Designing a minibinder for a Paenibacillus dehydratase

The surface covered by this 90-residue minibinder consists of a beta strand, nearby loops and a helical patch on beta-hydroxyacyl-ACP dehydratase from Paenibacillus.

Target sequence: MPVRSIFTPGHILPGPKPWILVDRVLDTVSVAQISTCKLISASDYFLQGHFQHYSVYPGVLLIEGIRQSLYLWLSRRTPDPHAIELRDMQVRFLTPAVPGDVIRYDITVQGSSEKGSFGRISATGTVDAKVVLTFQAACNLGEIKAENLSG

Starting binder: GSVLRLENEDFSITIRIVRDDDGKLQVEIFIKIRSDTVEQIVPDILYNEDGNITKIVVIVFDGDDVYILIFELDDDGEVIEERRKKLKRN

The two are predicted to dock like this:
């Protein structure tokens, strides 16, 4: 069985999300940025099952932390935030994260060039100044246009 | 380093296993979605107790189809086992 039942084919998609993978929103530098963090707890149930005897924070949960951070960013820009869709992803997994680590996500949002409602985002996840992952994707920004992010 | 690819009319996945300037293994996953039937692509990476990458997993939800890609790695980053499954959602 996967570590969490939410990763079964029928339940990975936009049903209720029973977990929070972001603990705090940190200070932001600009309207086009958000920084967040997550303390990886030894008691996190998510860590069981994938590693026979050991706990390393799964890469998929790093990406979900980025998605939740984007939702928080969006919720500050609109009273009616929509679910975050990530498409056309580029992910680099560099360094593992383990219980006791605090992962910091730094995310920059770039608006759509003109076509559709998808813009670009980039993110870096770090622990103690070491890069754990880098991430780029197309993101459904909806009614938030690139010109409203230029500031 | 190895390059692993899965491509069809609905999506493209490219996985590169490379070393950085310090000789450490990194995994890069490039995902392109070509069809609205693709609901989600979920990439994941698993490590052993020494912090070495041991497994790359990609799950694709595409309409009624679920694709599961599993690549197991040795300590040198070479793929020693590859499984590609296609299942139907119930």
């Amino acid at each position: 069985m996967p570590v969490r039942s939410i990763f079964t084919p029928g339940h990975i998609l936009p049903g209720p999300k029973p977990w929070i993978l972001v603990d705090r929103v940190l200070d932001t530098v600009s309207v086009a940025q958000i920084s967040t963090c997550k303390l990886i707890s030894a008691s996190d149930y998510f860590l069981q099952g994938h590693f026979q005897h050991y706990s390393v924070y799964p890469g998929v949960l790093l990406i979900e932390g980025i998605r939740q951070s984007l939702y928080l960013w969006l919720s500050r820009r609109t009273p009616d935030p929509h679910a975050i869709e990530l498409r056309d992803m580029q992910v680099r997994f560099l360094t593992p994260a383990v219980p006791g680590d605090v992962i910091r996500y730094d995310i920059t949002v770039q608006g759509s060039s003109e076509k559709g409602s998808f813009g670009r985002i980039s993110a870096t996840g770090t622990v103690d100044a070491k890069v754990v992952l880098t991430f780029q994707a197309a993101c459904n920004l909806g009614e938030i246009k690139a010109e409203n992010l230029s500031g | 380093g190895s390059v692993l690819r899965l491509e069809n009319e609905d999506f493209s996945i490219t996985i590169r296993i490379v070393r950085d300037d310090d000789g450490k293994l990194q995994v890069e996953i490039f995902i392109k979605i070509r069809s609205d039937t693709v609901e989600q692509i979920v990439p994941d990476i698993l490590y052993n107790e020494d912090g070495n990458i041991t497994k790359i997993v990609v799950i694709v939800f595409d309409g009624d189809d679920v694709y599961i890609l599993i690549f197991e790695l040795d300590d040198d980053g070479e793929v020693i086992e590859e499984r590609r499954k296609k299942l139907k959602r119930n």

The binder's third strand pairs with target residues M89 to F93 through backbone hydrogen bonds, while its fourth lies across target V56, G59, V60 and I63. All structures and effects on binding here are computed, not measured. Each trial mutates the running best, initially the starting binder, and is compared with it.

1. Binder V27 pairs with the backbone of target F93, and E28 forms a salt bridge with target R92. Could V27→A with E28→R give a tighter hold? Prediction: no, a looser hold. The backbone pairing survives, but the new arginine sits beside target R92, probably turning attraction into repulsion.

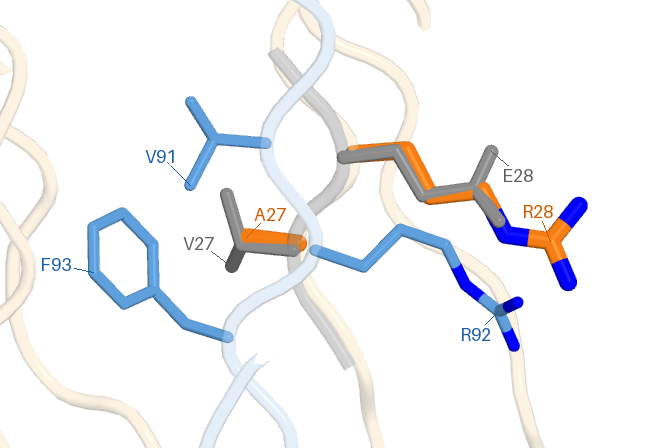
V27→A and E28→R near target V91, R92 and F93, with old side chains gray, new ones orange and target residues blue. The close-ups each come from a single predicted structure, whose polar contacts are dashed; some don't hold up in repeat predictions, and the text doesn't count them.

2. Binder E28 bridges to target R92, and P43 rests on target I63. Is E28→Q with P43→K an upgrade or a downgrade? Prediction: a large downgrade. The model finds no reliable placement for the binder. A charged lysine may suit that hydrophobic spot poorly, though the pair is not separated.

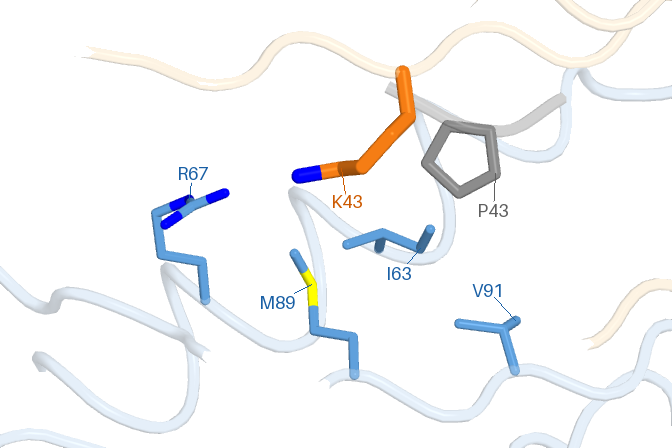
P43→K near target I63, R67, M89 and V91.

3. Binder I33 touches target R87 and hydrogen-bonds to target D88, while loop residue E49 has no lasting partner. After I33→V and E49→V, does the binder attach better? Prediction: no, about as before. V33 keeps both contacts, so a shorter hydrophobe seems adequate. V49 reaches target Y54 without evident benefit, and neither mutation is kept.

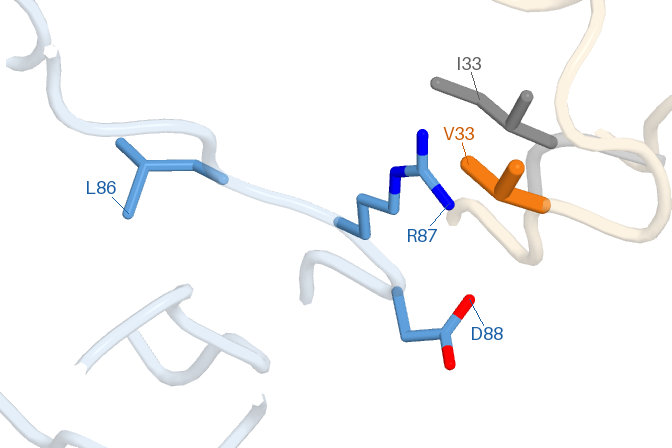
I33→V near target L86, R87 and D88.

4. Binder I31 pairs with and leans on target M89, and I45 touches target F93. Do I31→Y and I45→W disrupt association? Prediction: yes, severely. No dependable pose emerges. Two bulky rings may leave the strands too little room to settle against the target.

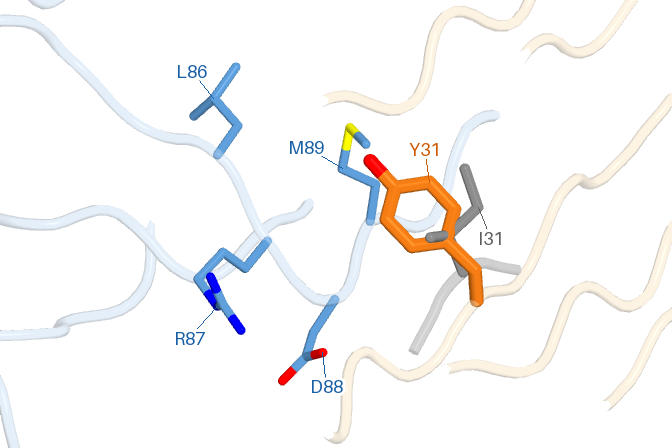
I31→Y, overlaid on the earlier design's pose, near target R87, D88 and M89.

5. Binder I45 meets target F93, and Y47 lies against target V56 and P96. Could I45→A with Y47→I tighten the hold? Prediction: no, it loosens. Both replacements keep the same partners, so the contacts offer no explanation. Perhaps isoleucine covers the target loops less well than a flat ring.

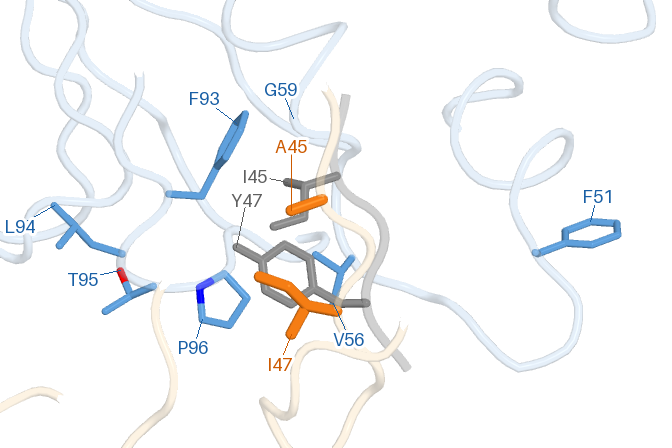
Y47→I and I45→A near target V56, F93 and P96.

6. Binder Q26 touches target L94, and E49 has no regular contact. Is Q26→M with E49→K an upgrade or a downgrade? Prediction: neither, a sideways move, and it is not kept. M26 adds contact with target R92, while K49 finds no stable partner, which may be why the charge reversal matters little.

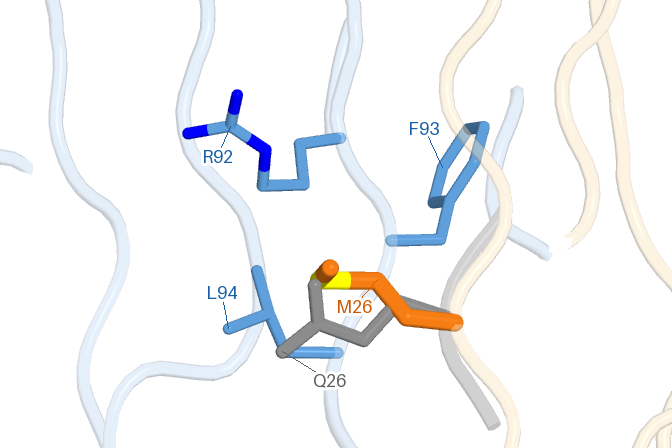
Q26→M near target R92, F93 and L94.

7. Binder I45 rests on target F93, while F61, in the fifth strand, makes no consistent target contact. After I45→A and F61→Y, does the binder attach better? Prediction: yes, and this becomes the running best. A45 still touches target F93, Y61 stays off the interface, and binder Y47 gains target T95. Alanine may let the strand sit closer, but an indirect effect of Y61 is also possible. Since I45→A appears in trial 5 too, suspicion there shifts toward Y47→I.

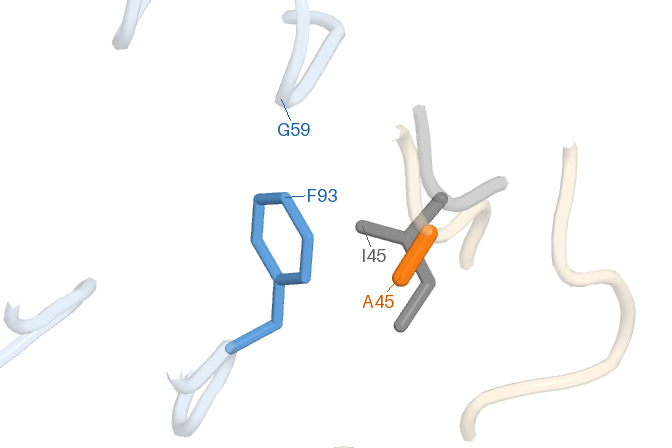
I45→A near target G59 and F93.

8. Binder E28 is salt-bridged to target R92, and F30 lies on target Q90. Do E28→Q and F30→H disrupt association? Prediction: no, it is essentially unaffected, and the running best stays. Both retain their partners, though the salt bridge goes. New contacts elsewhere, including a backbone bond from binder A45 to target G59, may compensate. This tolerance of Q28 points toward P43→K as the trouble in trial 2.

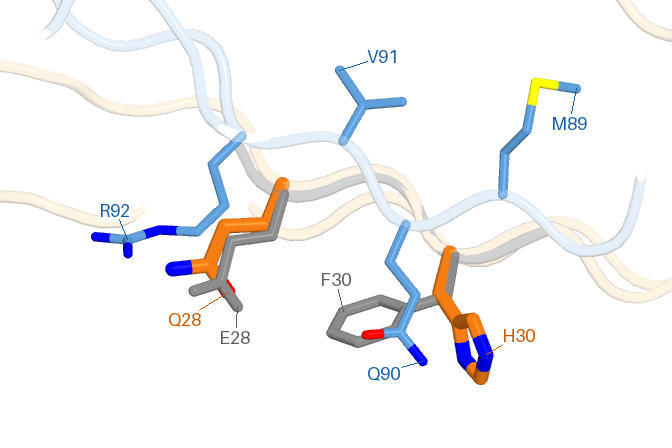
E28→Q and F30→H near target Q90 and R92.

9. Binder V27 pairs with the backbone of target F93, and A45 touches that same residue. Could V27→T with A45→N give a tighter hold? Prediction: no, a much looser one. Both contacts persist, but binder Y47 loses target T95. Polar groups beside this aromatic ring probably give up water without finding good hydrogen-bond partners.

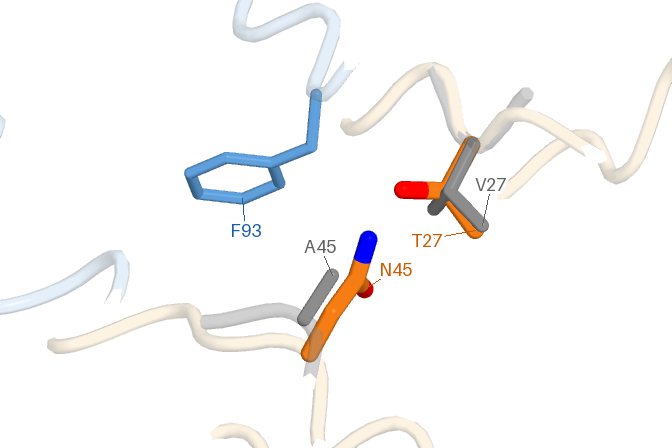
V27→T and A45→N near target F93.

10. Binder F30 covers target Q90, and A45 meets target F93. Is F30→Q with A45→M an upgrade or a downgrade? Prediction: a steep downgrade. The partners remain and binder D44 gains target P58, but binder Y47 again loses target T95. Methionine may crowd the fourth strand, or losing the ring at position 30 may be costly.

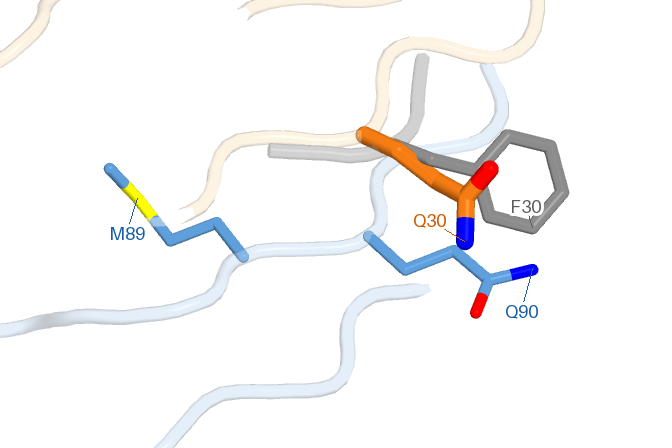
F30→Q near target M89 and Q90.

11. Binder I29 pairs with target V91 and presses on target F93, while I33 meets target R87 and D88. After I29→D and I33→D, does the binder attach better? Prediction: no, far less well. The model cannot place it with confidence. Aspartate is a poor strand former, and at position 29 it would likely bury a charge against a hydrophobic surface.

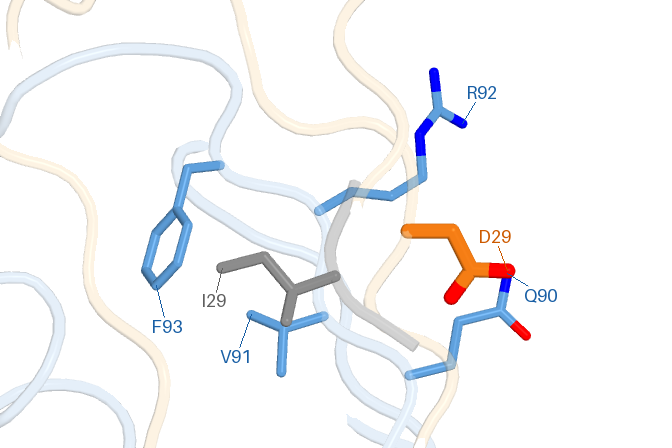
I29→D, overlaid on the earlier design's pose, near target V91 and F93.

12. Binder V38 grazes target R87. Binder Y47 contacts target V56, T95 and P96 and hydrogen-bonds to target Y54 and the backbone of target L94 and T95. Do V38→I and Y47→F disrupt association? Prediction: no, it changes little, and neither is kept. I38 still only grazes. F47 trades the bonds to target L94 and T95 for packing against target F93 and L94, plausibly an even exchange.

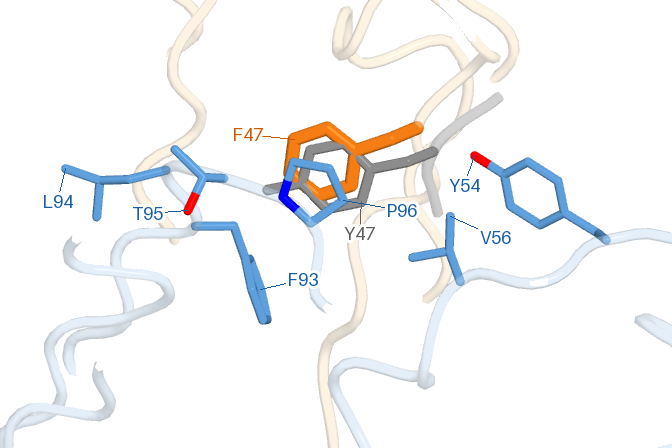
Y47→F near target V56, F93, L94, T95 and P96.

13. Binder V27 pairs with target F93, and Y47 packs and hydrogen-bonds among the target loops. Could V27→A with Y47→F tighten the hold? Prediction: yes, and the pair becomes the running best. A27 keeps the pairing, F47 nestles among target V56 and F93 to P96, and binder Q26 gains a hydrogen bond to the backbone of target L94. Given trial 12, the smaller residue at 27 may help this end settle, though it is never tested alone.

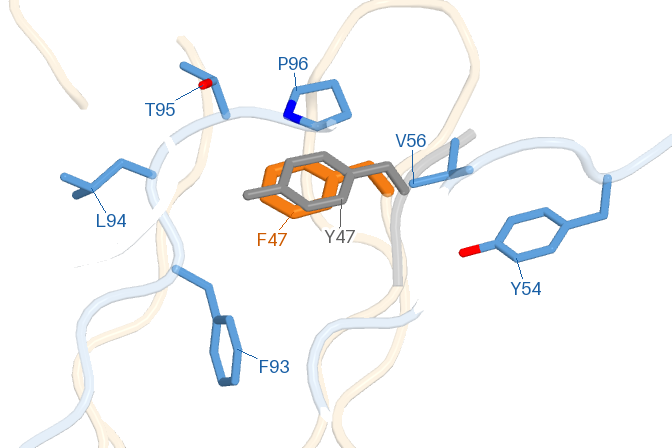
Y47→F near target V56, F93, L94, T95 and P96.

14. Binder I31 pairs with and packs against target M89, which binder I41 only brushes. Is I31→V with I41→V an upgrade or a downgrade? Prediction: neither, so the running best stands. V31 loses the packing but keeps the backbone bond, which may matter more, and V41 remains marginal.

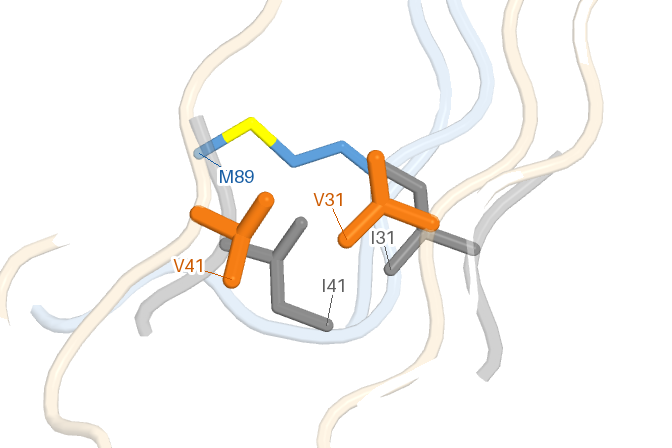
I31→V and I41→V near target M89.

15. Binder E28 bridges to target R92, and I33 contacts target R87 and D88. After E28→D and I33→N, does the binder attach better? Prediction: no, less well. D28 preserves the salt bridge, but N33 merely skims target D88, and binder Q26 loses its bond to target L94. The weakened contacts at position 33 are a plausible cause.

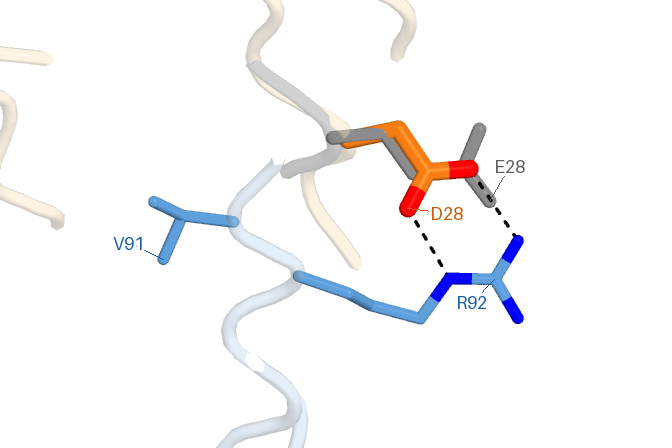
E28→D near target V91 and R92.

16. Binder I41 brushes target M89, and D44 hydrogen-bonds to the backbone of target G59 and V60. Do I41→K and D44→W disrupt association? Prediction: yes, badly. K41 stays peripheral, and W44 lies on target F51 and V60 without those bonds, despite new salt bridges elsewhere. Aspartate probably caps the start of the target helix, accepting bonds from its free backbone NH groups as tryptophan cannot.

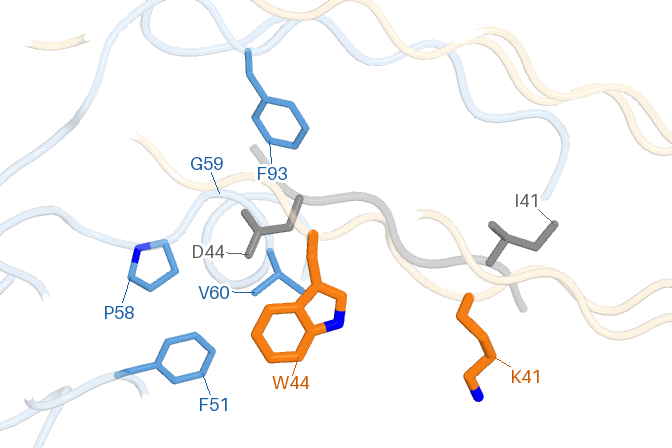
D44→W and I41→K near target F51, G59 and V60.

17. Binder Q26 touches and hydrogen-bonds to target L94, and A27 pairs with target F93. Could Q26→M with A27→R give a tighter hold? Prediction: no, a far looser one, with no trustworthy pose. Methionine is tolerated in trial 6, so the long, charged arginine beside target F93 is the likelier problem.

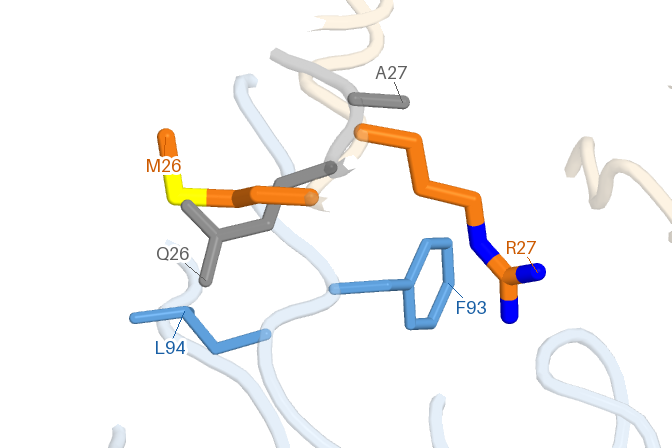
A27→R and Q26→M near target F93 and L94.

18. Binder I29 meets target V91 and F93, and D44 bonds to target G59 and V60. Is I29→V with D44→Y an upgrade or a downgrade? Prediction: a downgrade. V29 keeps its contacts, and Y44 spreads over target F51, P58, G59, V60 and F93. The hydrogen bonds to the helix vanish, however, as do two to target R87 and D88, and the added packing apparently cannot replace them.

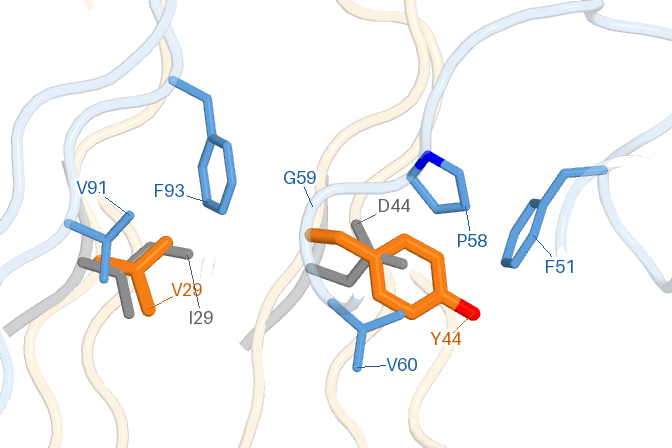
D44→Y and I29→V near target F51, G59, V60 and F93.

The overall best is the design from trial 13, carrying V27→A, I45→A, Y47→F and F61→Y. Its modelled interface is confident, and it is predicted to bind far better than the start.

Final binder: GSVLRLENEDFSITIRIVRDDDGKLQAEIFIKIRSDTVEQIVPDALFNEDGNITKIVVIVYDGDDVYILIFELDDDGEVIEERRKKLKRN

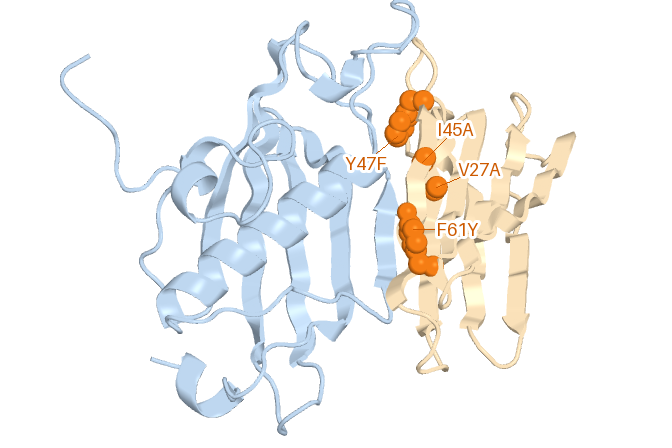
The final complex, with the target pale blue, the binder pale orange and side chains that differ from the start as orange spheres.

Although mutations are only tested in pairs, the predictions favor a binder whose positions 27, 29 and 31 pair with the backbone of target F93, V91 and M89. Around target F93, they favor alanine at binder positions 27 and 45, a branched hydrophobe at 29 and an aromatic ring at 47 reaching target V56 and P96. They also favor binder D44 at the start of the target helix, proline at 43 against target I63, isoleucine or valine at 31 and 33, and an acidic or neutral residue at 28 facing target R92. They argue against polar, charged or bulky replacements at 27 and 45, a charge at 29 or 43, a positive charge at 28, and trading the hydrogen bonds of D44 for aromatic packing.